Single-residue variants of a nanobody against GrdX

The target is the bacterial protein GrdX, with the sequence: MIEPLFIVTNNPMSKEKFEKDYEVIYIDGVAMEVLKKVRDFIHIGHKLLTHPLMGSVKPNETPYRTVCVSKEKLQGLDMQSLEFIENSIVTTEKFLKDFRTPNWSEKILLDFQLIDSDLIDHAIN

The starting nanobody, numbered sequentially rather than by an antibody scheme, is: QVQLQESGGGLVQAGGSLRLSCAASGYISGIFGMGWYRQAPGKEREFVAAIYSDGDISYADSVKGRFTISRDNAKNTVYLQMNSLKPEDTAVYYCAALLDSYDRVRAYWGQGTQVTVSS

Structure prediction before any mutation:
């Protein structure tokens, strides 16, 4: 059972797919910006409902991230969410230092968009 | 293990200033972020400010423009300059260090330092 949530994403496919049923905060930028925006929400009391690096695709290979966050704020900081988001940011930074995001074709970028949105769709349904 | 030693708390009148310090020691090579959190009586611990090794700095909305976080990398010390203090800033202030310990992140906490702002 999924509590009320909103979605933070840089994936245009996730925005279009989920904005009919959920509040979507769309970031026109890189995946790291999504993670840092989620960290800002955790700082003010929201908690993670999905793992920020959910799925098996390496953080440097996919340009897209979609993260579900609780709509309701806790009265204080959710410490587990803080550790998960900070770990996700550090992991992403390490992969980007060691590997570059490939210059993917448009067709492959659409595949990454589909994979990202499909993972979230399965997590919340 | 990381040890965090806070200092600089105390009693101050509204409108006054304090500077908190937090020195990190022990296994500090993996620290990528340090910050300040506070807990007022009867409330949960809340975020105040954080400074990260990638250059990011974050503040809670309630302290923006009044508090400044900074770091002395040579001393592995983070500072919180608190200006224009208000009674609602009264709390125990905790230093936190975020440590990248191989494949997980852990938060380490100091014992806290009391800040009391009188009207």
């Amino acid at each position: 059972m999924i509590e009320p949530l909103f979605i933070v994403t840089n994936n245009p496919m996730s925005k279009e797919k989920f904005e009919k049923d959920y509040e979507v905060i769309y970031i026109d930028g890189v995946a790291m910006e999504v993670l840092k925006k989620v960290r800002d929400f955790i700082h003010i009391g929201h908690k993670l409902l999905t793992h920020p690096l959910m799925g098996s695709v390496k953080p440097n290979e996919t340009p897209y991230r979609t993260v579900c966050v609780s709509k309701e704020k806790l009265q204080g900081l959710d410490m587990q969410s803080l550790e998960f988001i900070e770990n996700s940011i550090v992991t992403t930074e390490k992969f980007l230092k060691d590997f570059r995001t490939p210059n993917w074709s448009e067709k492959i970028l659409l595949d990454f968009q589909l994979i990202d949105s499909d993972l979230i769709d399965h997590a919340i349904n | 293990q990381v040890q965090l030693q806070e200092s600089g708390g105390g009693l101050v009148q509204a409108g006054g200033s304090l500077r908190l310090s937090c020195a990190a020691s022990g296994y500090i090579s993996g620290i990528f972020g340090m910050g300040w959190y506070r807990q007022a009586p009867g409330k949960e611990r809340e975020f105040v400010a954080a400074i990260y090794s990638d250059g990011d700095i974050s503040y809670a909305d309630s302290v923006k423009g009044r508090f400044t976080i900074s770091r002395d990398n040579a001393k592995n010390t983070v500072y919180l300059q608190m200006n224009s203090l208000k009674p609602e800033d009264t709390a125990v202030y905790y230093c936190a260090a975020l440590l990248d310990s191989y494949d997980r992140v852990r938060a380490y906490w100091g014992q806290g330092t009391q800040v009391t702002v009188s009207s």

All structures and binding outcomes described here are computational predictions, not measurements.

1. The swap F32V, in CDR1 of the starting nanobody, is predicted to improve binding greatly. The phenylalanine lies against E86 and V90 on a helix of GrdX, whereas the valine touches only V90. Elsewhere, the binder's framework residue Y37 gains a contact with target L82. Since the smaller residue does better while touching less, the ring may be too bulky for this site, and its removal may let the neighbouring surfaces settle together. This mutant becomes the current lead.

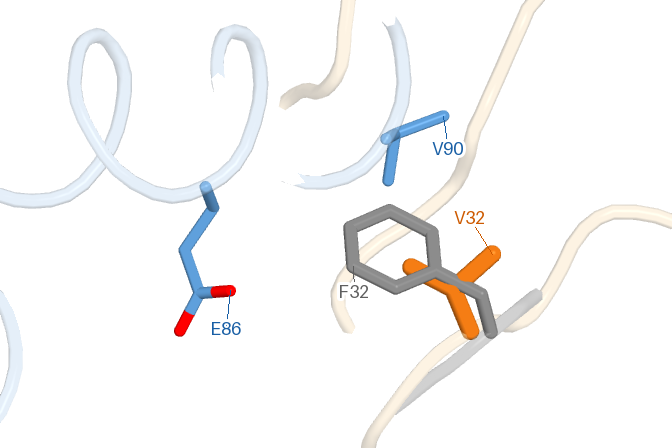
The F32V swap beside target E86 and V90, with the old side chain in gray, the new one in orange and the target's residues in blue. In every panel, a dashed line is a polar contact in that particular model; the discussion ignores those that don't recur across predictions.

2. In CDR3, D100W leaves computed binding about where it is in the current lead. The aspartate forms a salt bridge with target K94, and the tryptophan instead rests against K94 and V90 of GrdX. A lysine offers a hydrocarbon stem as well as a charged tip, so nonpolar contact plausibly makes up for the lost ion pair. The swap is not carried forward.

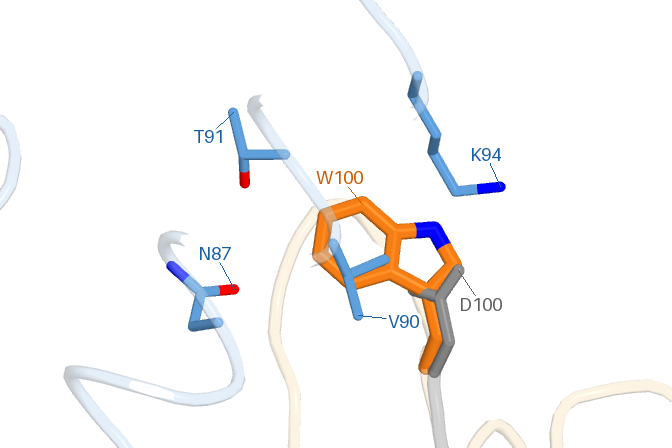
The D100W swap, shown with target N87, V90, T91 and K94.

3. A second swap at the CDR1 site, V32M, is predicted to destabilize the complex severely. Methionine contacts target V90 just as valine does, so the contacts alone do not explain the loss. Taken with the phenylalanine result, it suggests that hydrophobicity is not enough here, and that a short, branched side chain fits better than a long or bulky one. The lead keeps V32.

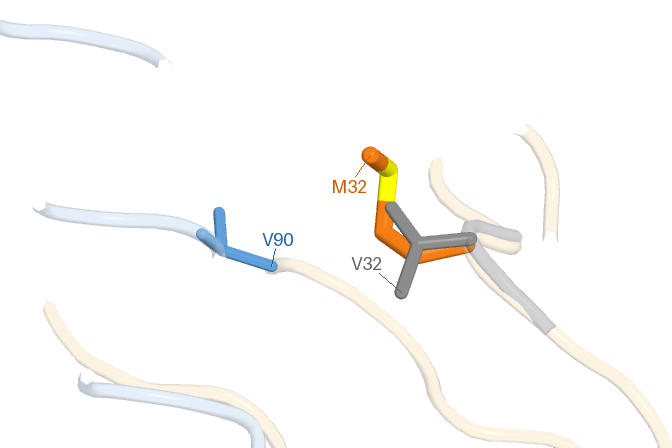
The V32M swap next to target V90.

4. With D56W, in CDR2, computed binding goes down sharply. In the current lead, the aspartate makes salt bridges with K36 and R39, basic residues about one helical turn apart on GrdX. Tryptophan removes the complementary charge and adds a large ring, either of which could be responsible. The mutant cannot be placed reliably on the target, so its contacts are unknown, and D56 stays.

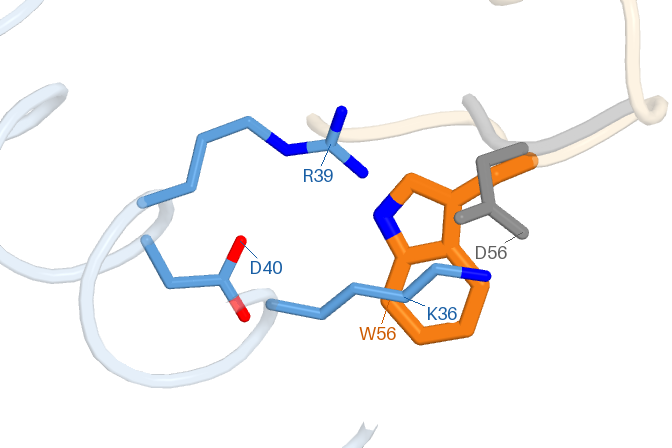
The D56W swap with target K36, R39 and D40.

5. The CDR3 swap D103T is expected to hurt a great deal. Both aspartate and threonine only graze target N87, and this marginal contact does not account for so large an effect. The aspartate might help to set the shape of the loop, which a β-branched residue could disturb, but that is conjecture. The lead is unchanged.

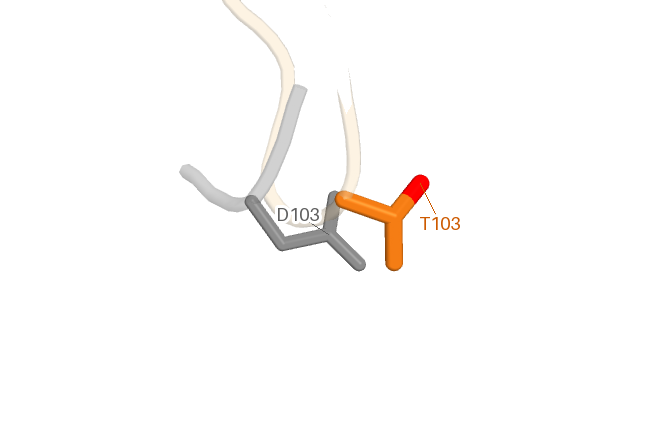
The D103T swap, with no target residue near enough to be drawn.

6. Y52N, in CDR2, is predicted to be very harmful. The tyrosine lies against target R39 and E86 and forms hydrogen bonds with target H43 and E86, thereby linking two helical stretches of GrdX. No dependable binding geometry emerges for the mutant. Asparagine can also form hydrogen bonds, but it probably lacks the reach and the flat surface needed to span these residues. Y52 is retained.

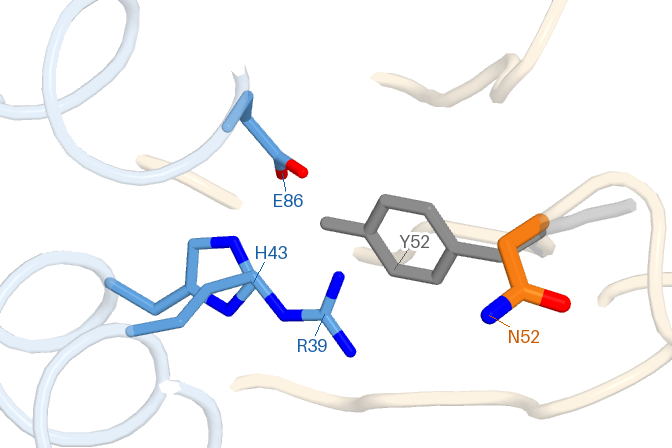
The Y52N mutant laid onto the earlier design's pose, with target R39, H43 and E86.

7. The same exchange in CDR3, Y102N, is predicted to be harmless, though it brings no gain. Neither residue makes a persistent contact with GrdX in this background. The contrast with binder position 52 suggests that the worth of a tyrosine depends on whether its side chain has partners to engage. The current lead keeps Y102.

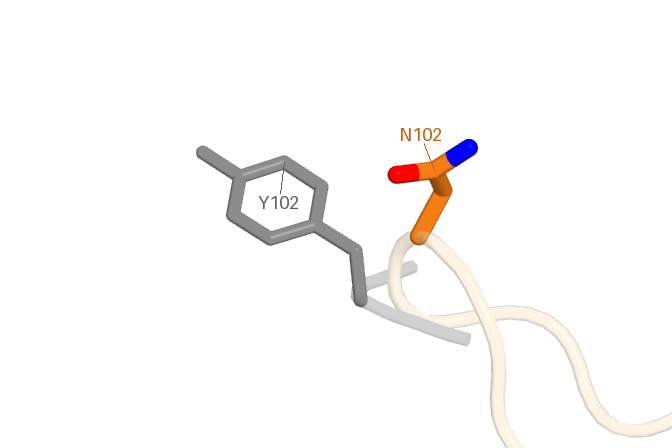
The Y102N swap, with no target residue within drawing range.

8. The CDR2 mutant D56I is predicted to impair binding strongly. Isoleucine cannot reproduce the aspartate's salt bridges to target K36 and R39, and the position of this mutant on GrdX is uncertain. Because isoleucine is much smaller than tryptophan and also fares badly, the loss of an acidic group beside a basic patch is a likelier common cause than bulk alone. The swap is set aside.

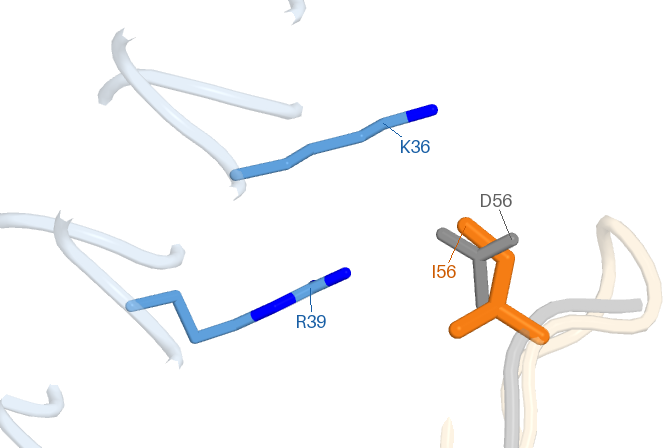
The D56I swap alongside target K36 and R39.

9. A107F, in CDR3, is predicted to stabilize the complex. The alanine engages GrdX only through a backbone hydrogen bond to E83, while the phenylalanine presses against target L82, E83 and E86. The ring presumably fills space that a methyl group leaves open, covering the leucine and the nonpolar stems of the glutamates. The benefit comes even though binder V32 loses its contact with target V90. This mutant, carrying F32V and A107F, becomes the current lead.

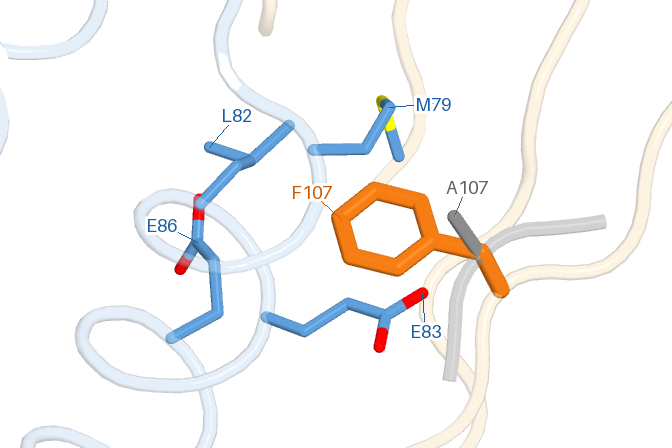
The A107F swap among target M79, L82, E83 and E86.

10. Computed binding goes down steeply with the CDR2 swap Y52K. In the current lead, the tyrosine rests on target R39 and E86 and hydrogen-bonds to the latter. Lysine forms a salt bridge with that glutamate, but also brings a positive charge close to the arginine. Elsewhere, binder D56 comes away from target K36, and hydrogen bonds are lost between binder S58 and target H43 and between the backbone of binder Y102 and target K94. Framework residue E44 gains a contact with target G76. One new ion pair apparently cannot make up for the missing ring and the nearby like charge, and the lead keeps Y52.

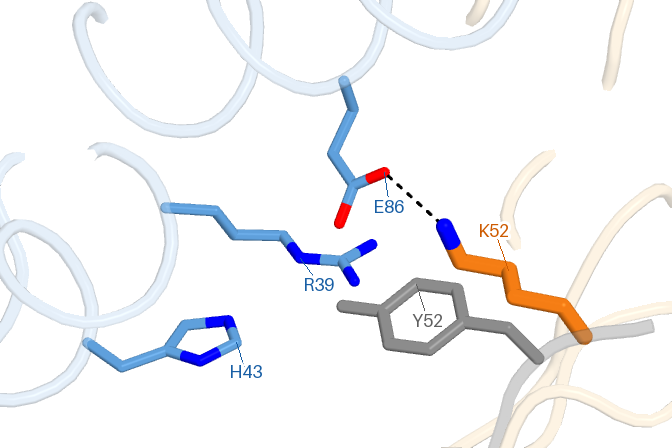
The Y52K swap with target R39, H43 and E86.

11. The CDR3 swap L98F is expected to hurt. Leucine sits against target E86, whereas phenylalanine, although larger, makes only glancing contact with it. The rigid, flat ring may be unable to occupy the space that suits the branched leucine, so the enlargement favoured at binder position 107 does not transfer to this site. L98 remains.

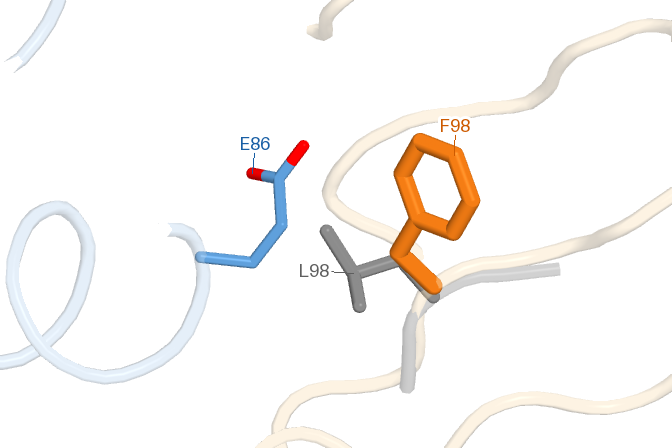
The L98F swap beside target E86.

12. Reversing a CDR3 charge with R104E is predicted to be neutral. The arginine only brushes target E83 and N87, and the glutamate brushes N87 alone. The hydrogen bond from binder S58 to target H43 also disappears, with no evident net cost. Binder position 104 seems too peripheral for its charge to matter, and the swap is not adopted.

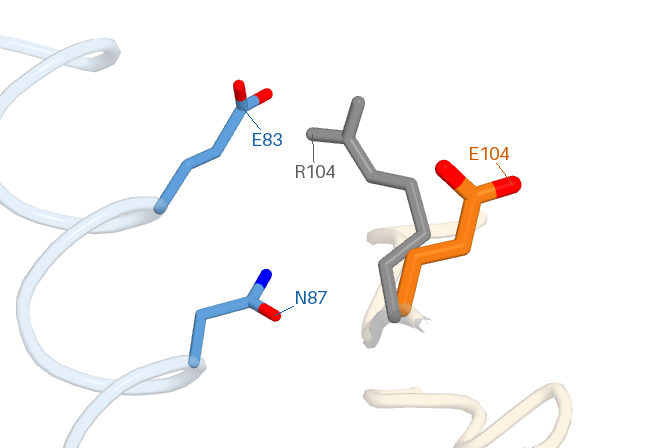
The R104E swap near target E83 and N87.

13. Y52S, in CDR2, is predicted to destabilize the complex greatly. Serine keeps none of the tyrosine's contacts with target R39 and E86 and finds no stable partner of its own. Its CDR2 neighbours suffer too: D54 loses its salt bridge with target K36, D56 no longer lies against that lysine, and S58 loses its hydrogen bond to target H43. Binder E44 again picks up target G76. With asparagine, lysine and serine all far behind tyrosine, the ring appears to help seat the whole loop. The current lead stands.

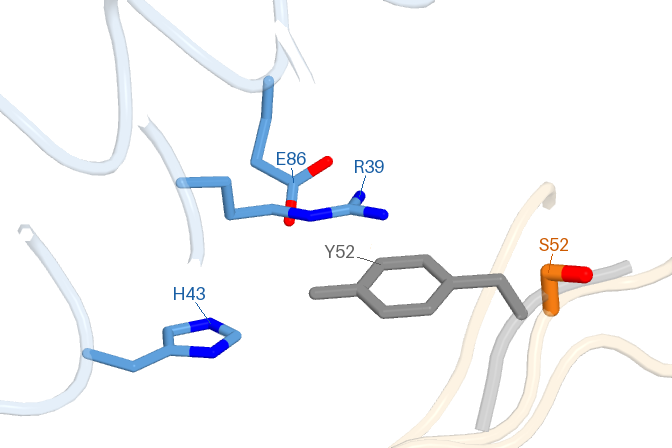
The Y52S swap, shown with target R39, H43 and E86.

14. Removing a hydroxyl group in CDR3 with Y102F is expected neither to help nor to hurt. In the current lead this position makes a backbone hydrogen bond to target K94, and phenylalanine preserves it. A main-chain bond need not depend on the side chain, which is consistent with the earlier tolerance of asparagine. The lead retains its tyrosine.

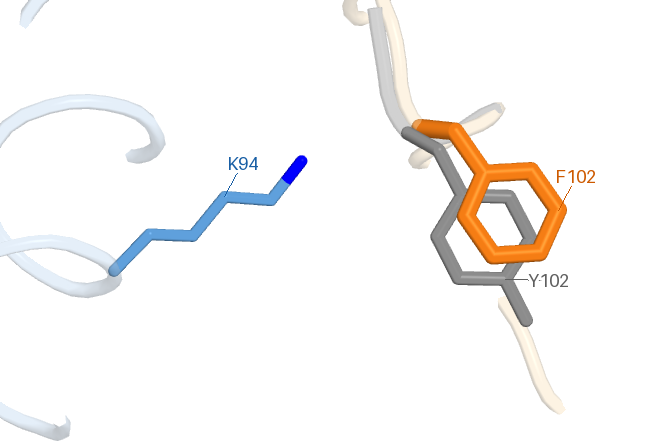
The Y102F swap next to target K94.

15. The CDR3 mutant R104L shows essentially no change in computed binding. Leucine keeps a faint contact with target N87 and gives up the arginine's equally faint one with target E83. Basic, acidic and nonpolar residues thus perform alike here, as would be expected at the edge of an interface. R104 stays.

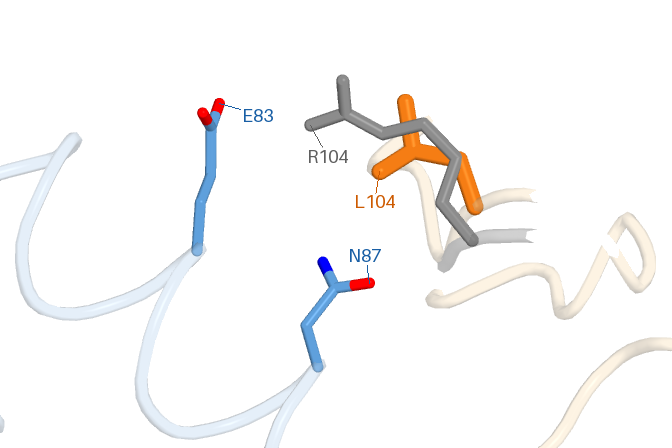
The R104L swap with target E83 and N87.

16. S58Y, in CDR2, is predicted to be helpful. Serine offers only a hydrogen bond to target H43, while tyrosine lies against R39, D40 and H43 of GrdX and hydrogen-bonds to R39 and D40. A ring tipped with a hydroxyl seems well suited to this polar helical surface, since it adds contact area while still satisfying charged groups. The rest of the interface also shifts. Binder V32 now touches target E86 and V90, binder Y37 trades target L77 and L82 for M79, and binder R45 loses its main-chain hydrogen bond with target L77. This mutant becomes the current lead, adding S58Y to F32V and A107F.

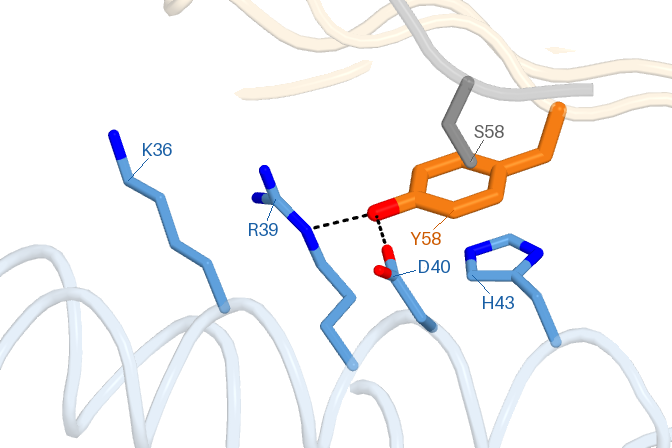
The S58Y swap among target K36, R39, D40 and H43.

17. The CDR3 swap V105K is predicted to impair binding severely. Valine nestles against target E86 and N87, whereas lysine leaves both and only skims target E83. Binder F107 also loses its backbone hydrogen bond to that residue. Despite the acidic surroundings, the lysine forms no salt bridge, which suggests that compact packing matters more at this position than complementary charge. V105 is kept.

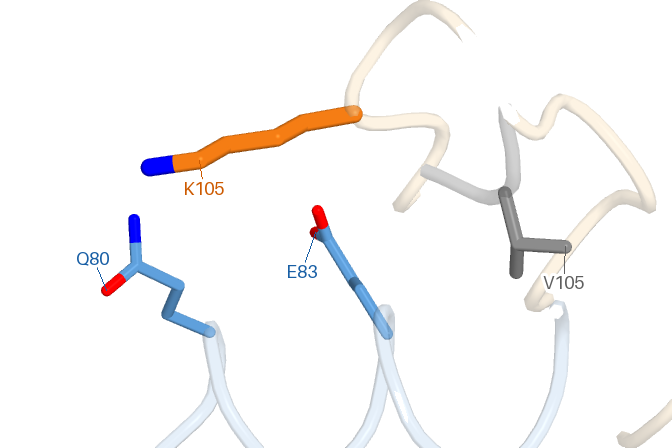
The V105K swap, with the old binder laid onto the new pose and target Q80 and E83 drawn.

The best design overall is mutant 16, which carries F32V, S58Y and A107F. It is predicted to bind far better than the starting nanobody, and its interface is modelled with confidence. Its sequence is: QVQLQESGGGLVQAGGSLRLSCAASGYISGIVGMGWYRQAPGKEREFVAAIYSDGDIYYADSVKGRFTISRDNAKNTVYLQMNSLKPEDTAVYYCAALLDSYDRVRFYWGQGTQVTVSS

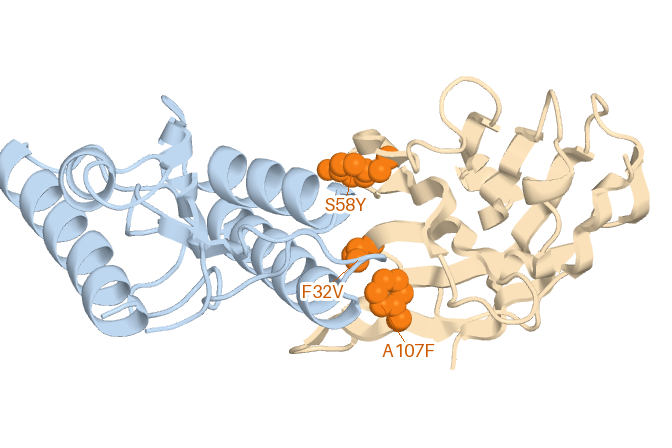
The whole final complex, with GrdX in pale blue, the nanobody in pale orange and the side chains that differ from the start as orange spheres.

Taken together, the predictions favour a binder that meets the GrdX helix bearing K36, R39, D40 and H43 with tyrosines and acidic residues from CDR2. Binder Y52 spans target R39, H43 and E86, and binder Y58 adds both packing and hydrogen bonds. In the final model, binder D56 pairs with target R39, and binder D54, which is never varied, pairs with target K36 and R39.

Along the target stretch from M79 to V90, the predictions favour nonpolar side chains of the right shape, even though that surface includes acidic residues. These are a small, branched valine at binder position 32, leucine at 98, valine at 105 and an aromatic ring at 107. Framework residues Y37, F47 and W109 add contacts around target H43, L77 and M79, although no mutant tests their importance. Aspartate is preferred to threonine at binder position 103 for reasons the contacts do not reveal, while positions 100, 102 and 104 tolerate the swaps tried.

The changes to avoid in the binder, according to these predictions, are removing the ring at 52, replacing the acid at 56 with a hydrophobic residue, enlarging the side chain at 32 or 98, and introducing lysine at 52 or 105, however close the target's glutamates may be.